Scientist: A lone phenylalanine stands out at this site on a FAS1 domain-containing protein, the only aromatic among its helix, strand and loop residues. The binder is a nanobody, numbered sequentially rather than by an antibody scheme.

Target: MKVLRRSSIALLAVAALFTLSACSSEEEVAAPVEEAVALGTVVDVAVATPGFETLVAALTAAELVDVLALGGPFTVFAPTDDAFAALPAGVLEQLLLPSNKAALVKILTYHVIPGEIASSAVQDGEVPTAEGQSVTLATMGGVTVNGANVVTADVLADNGVIHAIDAVILPPDVKLSSLAKKQFLMVEAISLSRGGLFLIKLQDRIQR

Starting nanobody: EVQLVESGGGLVQAGGSLRLSCVASGITEDLLWMAWYRQPPGNERDWVATIWNQYTNYADSVKGRFTVSRDNAKNTLYLQMNSLEPEDTATYYCWDAMRRIWGQGTLVTVSS

Colleague: That ring is the target's Phe74. Every structure and binding outcome here is computed, not measured.

Scientist: The binder's CDR1 has Leu32 against target Leu70, and Trp33 against Phe74, Val112, Ile113, Pro114, Thr129 and Ala130. Would p.Leu32Trp with p.Trp33Ile help or hurt?

Colleague: Hurt, in the prediction, which finds no reliable binding pose. Isoleucine may cover too little of that patch, but the mutations come together, so neither takes the blame alone.

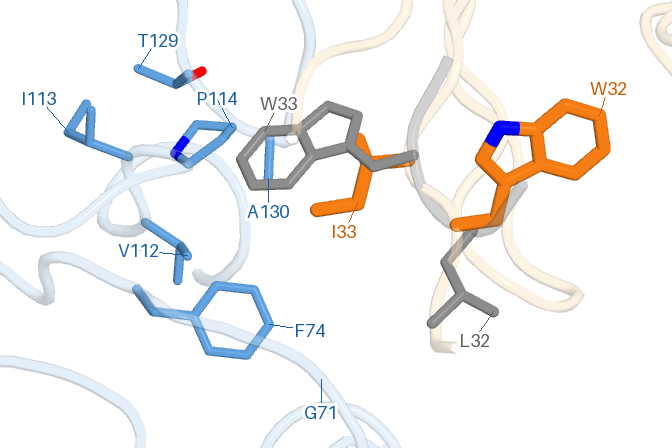
Mutations p.Leu32Trp and p.Trp33Ile near target Phe74 and Pro114, with old side chains gray, new ones orange and target residues blue. Throughout, dashed lines are the polar contacts of just the one model drawn; the text counts only contacts that most of the models share.

Scientist: In CDR2, Asn57 hydrogen-bonds to target Glu131. Does p.Asn57Arg bind less well than the parent, our best design so far?

Colleague: Yes, it is predicted to, and its placement is uncertain. Arginine could pair with glutamate, but may be too long here.

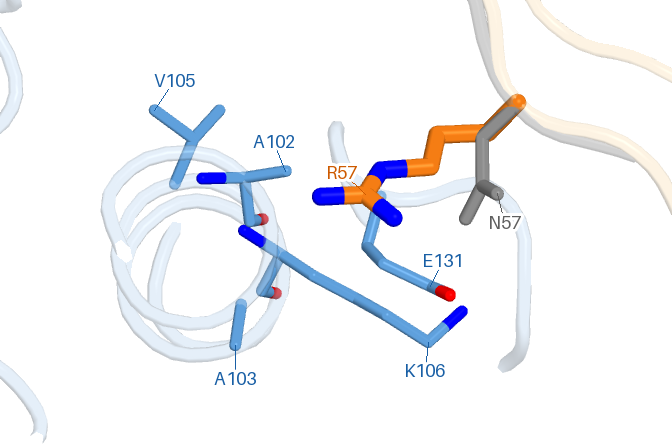
The p.Asn57Arg variant laid onto the parent's pose, near target Lys106 and Glu131.

Scientist: Characterise p.Asn57Lys, which replaces the same hydrogen-bonding residue.

Colleague: Impaired binding is predicted, again without a dependable pose. Both long cations fare worse than asparagine, perhaps partly because the target's Lys106 is nearby.

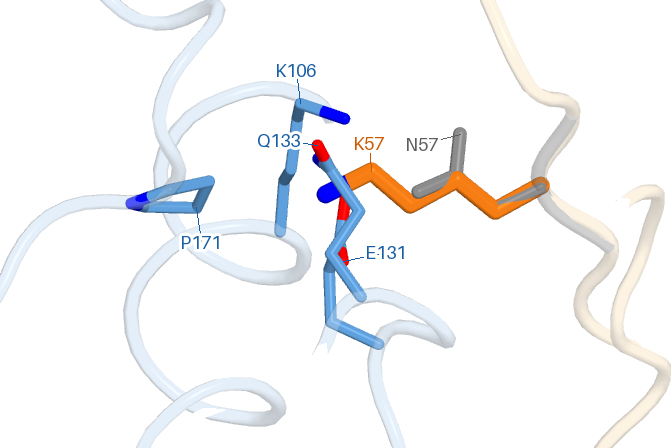
The p.Asn57Lys variant laid onto the parent's pose, near target Lys106 and Glu131.

Scientist: CDR2's Thr50 just grazes target Ala130, Glu131 and Gly132. Would p.Thr50Val help or hurt?

Colleague: Hurt, computationally, and no convincing complex emerges. Valine is similar in size, so the hydroxyl may matter, though the contacts don't show why.

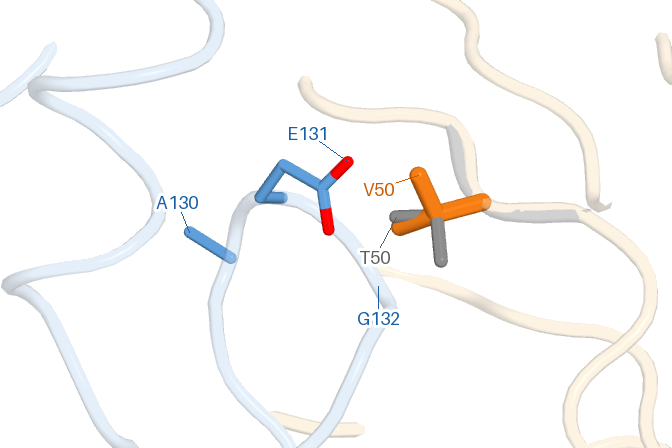
The p.Thr50Val variant laid onto the parent's pose, beside target Ala130, Glu131 and Gly132.

Scientist: Tyr55, also in CDR2, rests on target Val105. Does p.Tyr55Arg bind less well?

Colleague: Yes, the prediction is weaker and the pose unresolved. A positive charge probably suits that hydrophobic helix surface poorly.

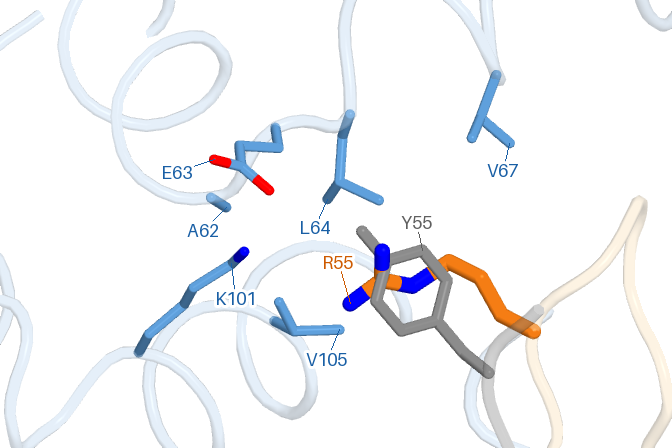
Mutation p.Tyr55Arg near target Leu64, Lys101 and Val105.

Scientist: Characterise p.Asn53Gly with p.Tyr55Ile. In that loop, Asn53 touches target Val67, and Tyr55 touches Val105.

Colleague: Greatly improved predicted binding, making this the parent. Ile55 meets Leu64 as well as Val105, while Gly53 only brushes Val67. The binder's Trp52 gains Val112, and Asn57 trades its Glu131 hydrogen bond for packing. A compact branch and a flexible glycine may let the loop settle, but their contributions can't be separated.

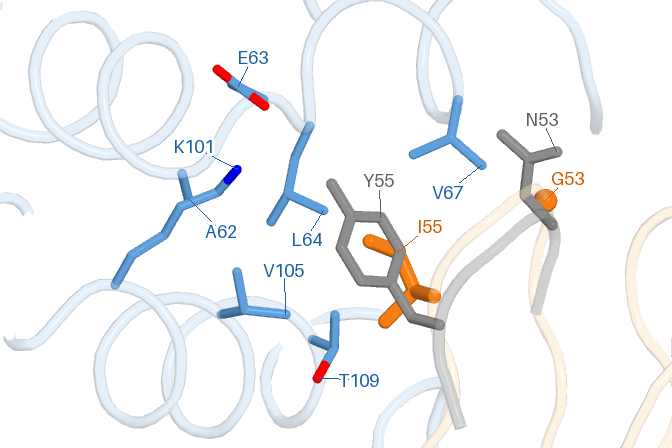
Mutations p.Asn53Gly and p.Tyr55Ile near target Leu64, Val67 and Val105.

Scientist: CDR2's Trp52 now sits among target Val67, Leu68, Phe74, Thr109, Val112 and Ala130. Would p.Trp52Phe help or hurt?

Colleague: Help, by prediction, so it carries forward. Phe52 gives up Leu68 and Val112 but keeps the rest. The binder's Leu32 gains Val67 and Gly71, and Trp95 gains Pro114, although Trp47 and Asn57 lose packing against Glu131. The smaller ring may let neighbouring loops seat better.

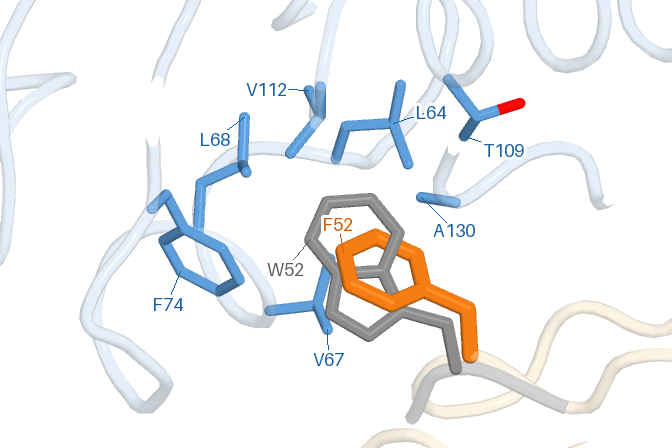
Mutation p.Trp52Phe among target Val67, Leu68, Phe74, Thr109 and Ala130.

Scientist: Phe52 contacts target Val67, Phe74, Thr109 and Ala130. Does p.Phe52Asp bind less well?

Colleague: Yes, far less well in the modelling, with no trustworthy pose. Burying a carboxylate in that largely nonpolar pocket is probably costly.

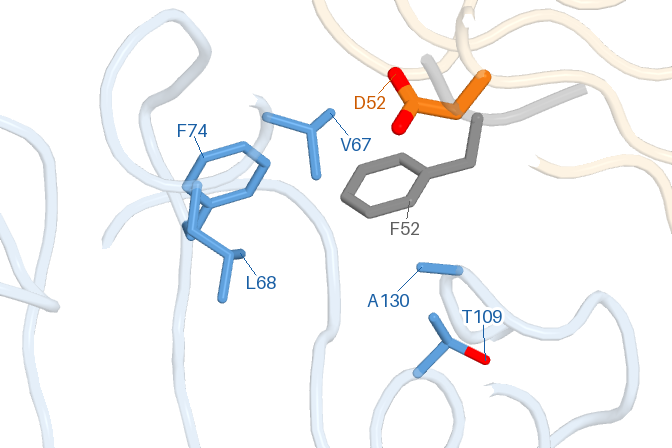
The p.Phe52Asp variant laid onto the parent's pose, near target Val67 and Phe74.

Scientist: Characterise p.Trp33Val with p.Met98Tyr. Trp33 spans the target from Phe74 to Ala130, and CDR3's Met98 touches Gly72, Phe74 and Pro114.

Colleague: Severely impaired predicted binding. Val33 retains only Pro114. Tyr98 hydrogen-bonds to the backbone of Gly72 and Pro73 and touches Pro114 and Gly115, but leaves Phe74. Those new bonds apparently can't offset the lost packing, though this pair alone doesn't identify the cause.

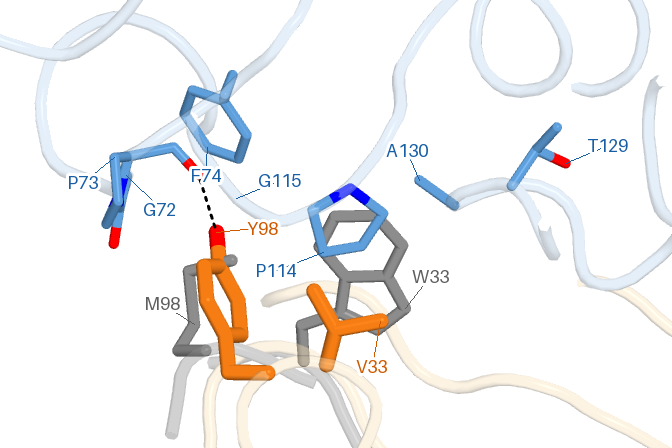
Mutations p.Trp33Val and p.Met98Tyr near target Gly72, Pro73, Phe74 and Pro114.

Scientist: Would p.Trp33Phe, on that same broad patch, help or hurt?

Colleague: It is predicted to hurt badly. Phe33 keeps Pro114, Thr129 and Ala130 but loses Phe74, Val112 and Ile113. Aromaticity seems insufficient without tryptophan's reach.

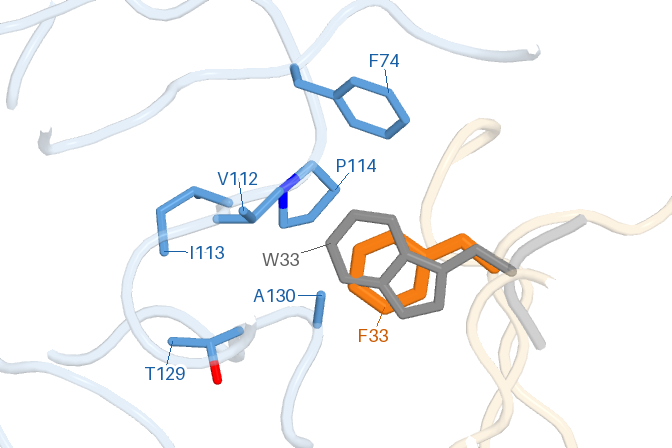
Mutation p.Trp33Phe beside target Phe74, Val112, Ile113 and Pro114.

Scientist: Does p.Trp33Val alone, replacing that wide-reaching ring, bind less well?

Colleague: Yes, far less well, as computed. Only Pro114 stays in contact with it. The binder's Leu32 shifts from Val67 to Phe74, and Ile55 loses Val105, suggesting the whole interface moves. This mutation is enough for a large drop without Tyr98, whose own effect remains unknown.

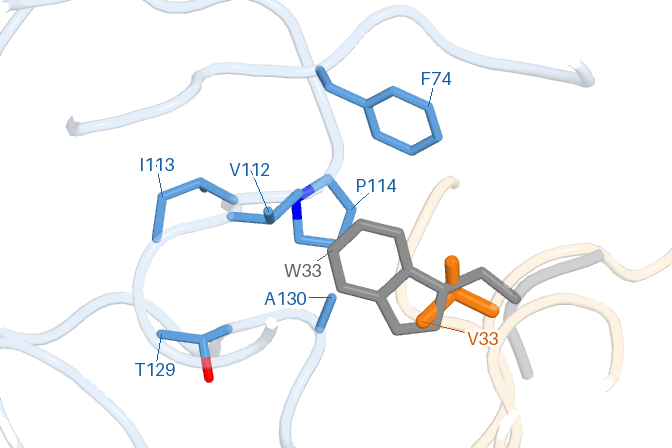
Mutation p.Trp33Val beside target Phe74, Pro114 and Ala130.

Scientist: Characterise p.Trp33Asp, where the tryptophan lies against Phe74 and its neighbours.

Colleague: Sharply impaired binding is expected, and no credible pose appears. Aspartate likely combines lost coverage with an unwelcome charge.

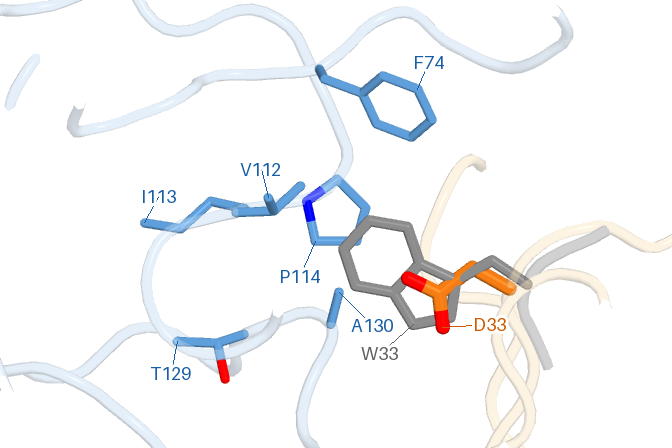
Mutation p.Trp33Asp near target Phe74, Val112 and Pro114.

Scientist: Back to Phe52, between target Val67, Phe74, Thr109 and Ala130. Would p.Phe52Ser help or hurt?

Colleague: Hurt considerably, in the prediction, which can't place the nanobody firmly. Serine is neutral, so charge alone can't explain this position. It probably leaves the pocket empty.

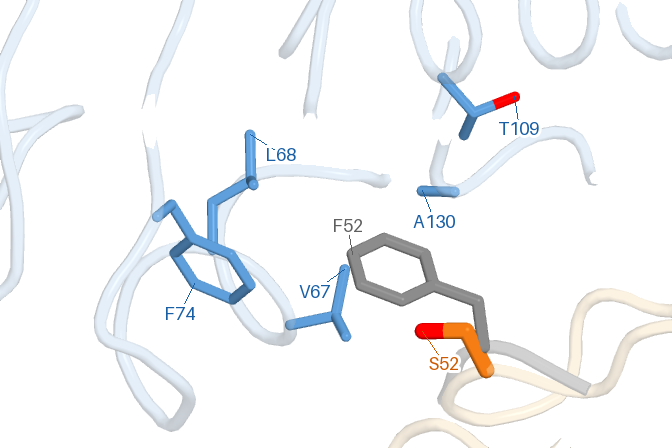
The p.Phe52Ser variant laid onto the parent's pose, near target Val67, Phe74 and Thr109.

Scientist: Does p.Phe52Val, in that same pocket, bind less well?

Colleague: Yes, predicted binding falls a long way. Val52 reaches only Ala130, and Asn57 loses a hydrogen bond the parent makes to the Glu131 backbone. A hydrophobic residue apparently also needs enough length here.

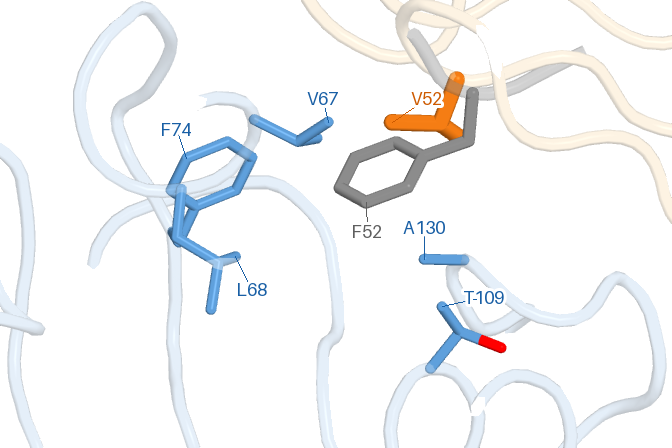
Mutation p.Phe52Val near target Val67, Phe74 and Ala130.

Scientist: Characterise p.Ile55Thr. In the parent, Ile55 leans on target Val105.

Colleague: Improved predicted binding, so it is kept. Thr55 still touches Val105, while Asn57 regains packing against Glu131 and Leu32 loses Gly71. A small, branched, partly polar residue may suit this spot, but the contacts don't clearly explain the gain.

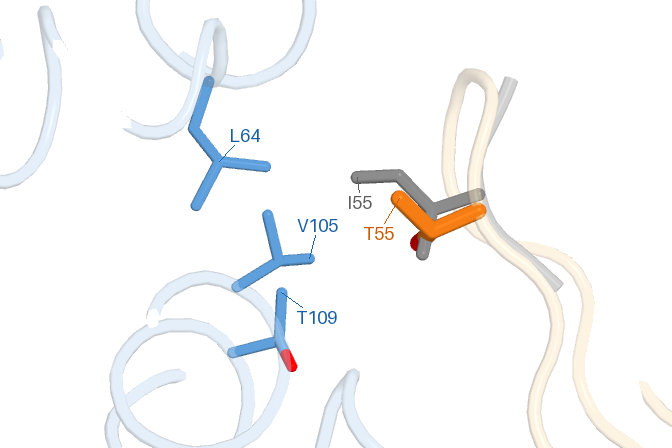
Mutation p.Ile55Thr near target Leu64, Val105 and Thr109.

Scientist: Which design comes out best overall?

Colleague: The one carrying p.Trp52Phe, p.Asn53Gly and p.Tyr55Thr, with a confidently modelled interface and far better predicted binding than the start: EVQLVESGGGLVQAGGSLRLSCVASGITEDLLWMAWYRQPPGNERDWVATIFGQTTNYADSVKGRFTVSRDNAKNTLYLQMNSLEPEDTATYYCWDAMRRIWGQGTLVTVSS

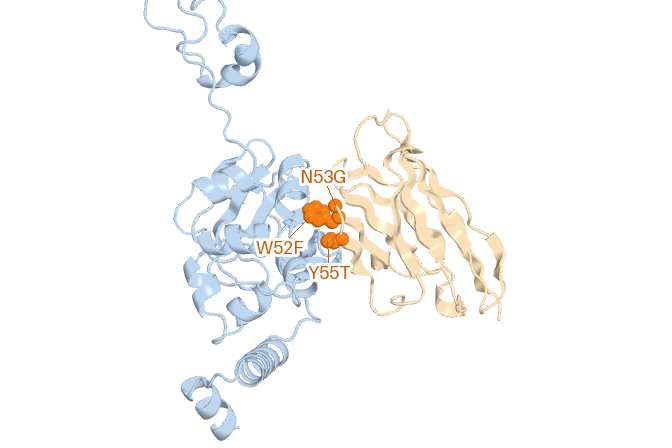
The whole final complex, with the target pale blue, the binder pale orange and side chains that differ from the start as orange spheres.

Scientist: So what does this target want from a binder?

Colleague: The predictions favor two aromatics of different sizes, both touching the target's Phe74 and Ala130. Binder position 33 wants tryptophan, broad enough to cover Val112 through Pro114 too. Position 52 does best with phenylalanine, reaching Val67 and Thr109, though tryptophan is tolerated.

Around them, the predictions favor a compact, uncharged residue at 55 against Val105, alongside Gly53, which is never assessed alone. They also favor keeping Thr50 by the target's Gly132 and Asn57 at the Glu131 backbone. The binder's Leu32, Trp47, Trp95 and Met98 add packing, and its Lys63 forms a salt bridge with Asp173, though their individual worth is unknown.

By these predictions, avoid anything smaller than tryptophan at 33, small or acidic residues at 52, valine at 50, and long positive side chains at 55 or 57, even with a glutamate nearby.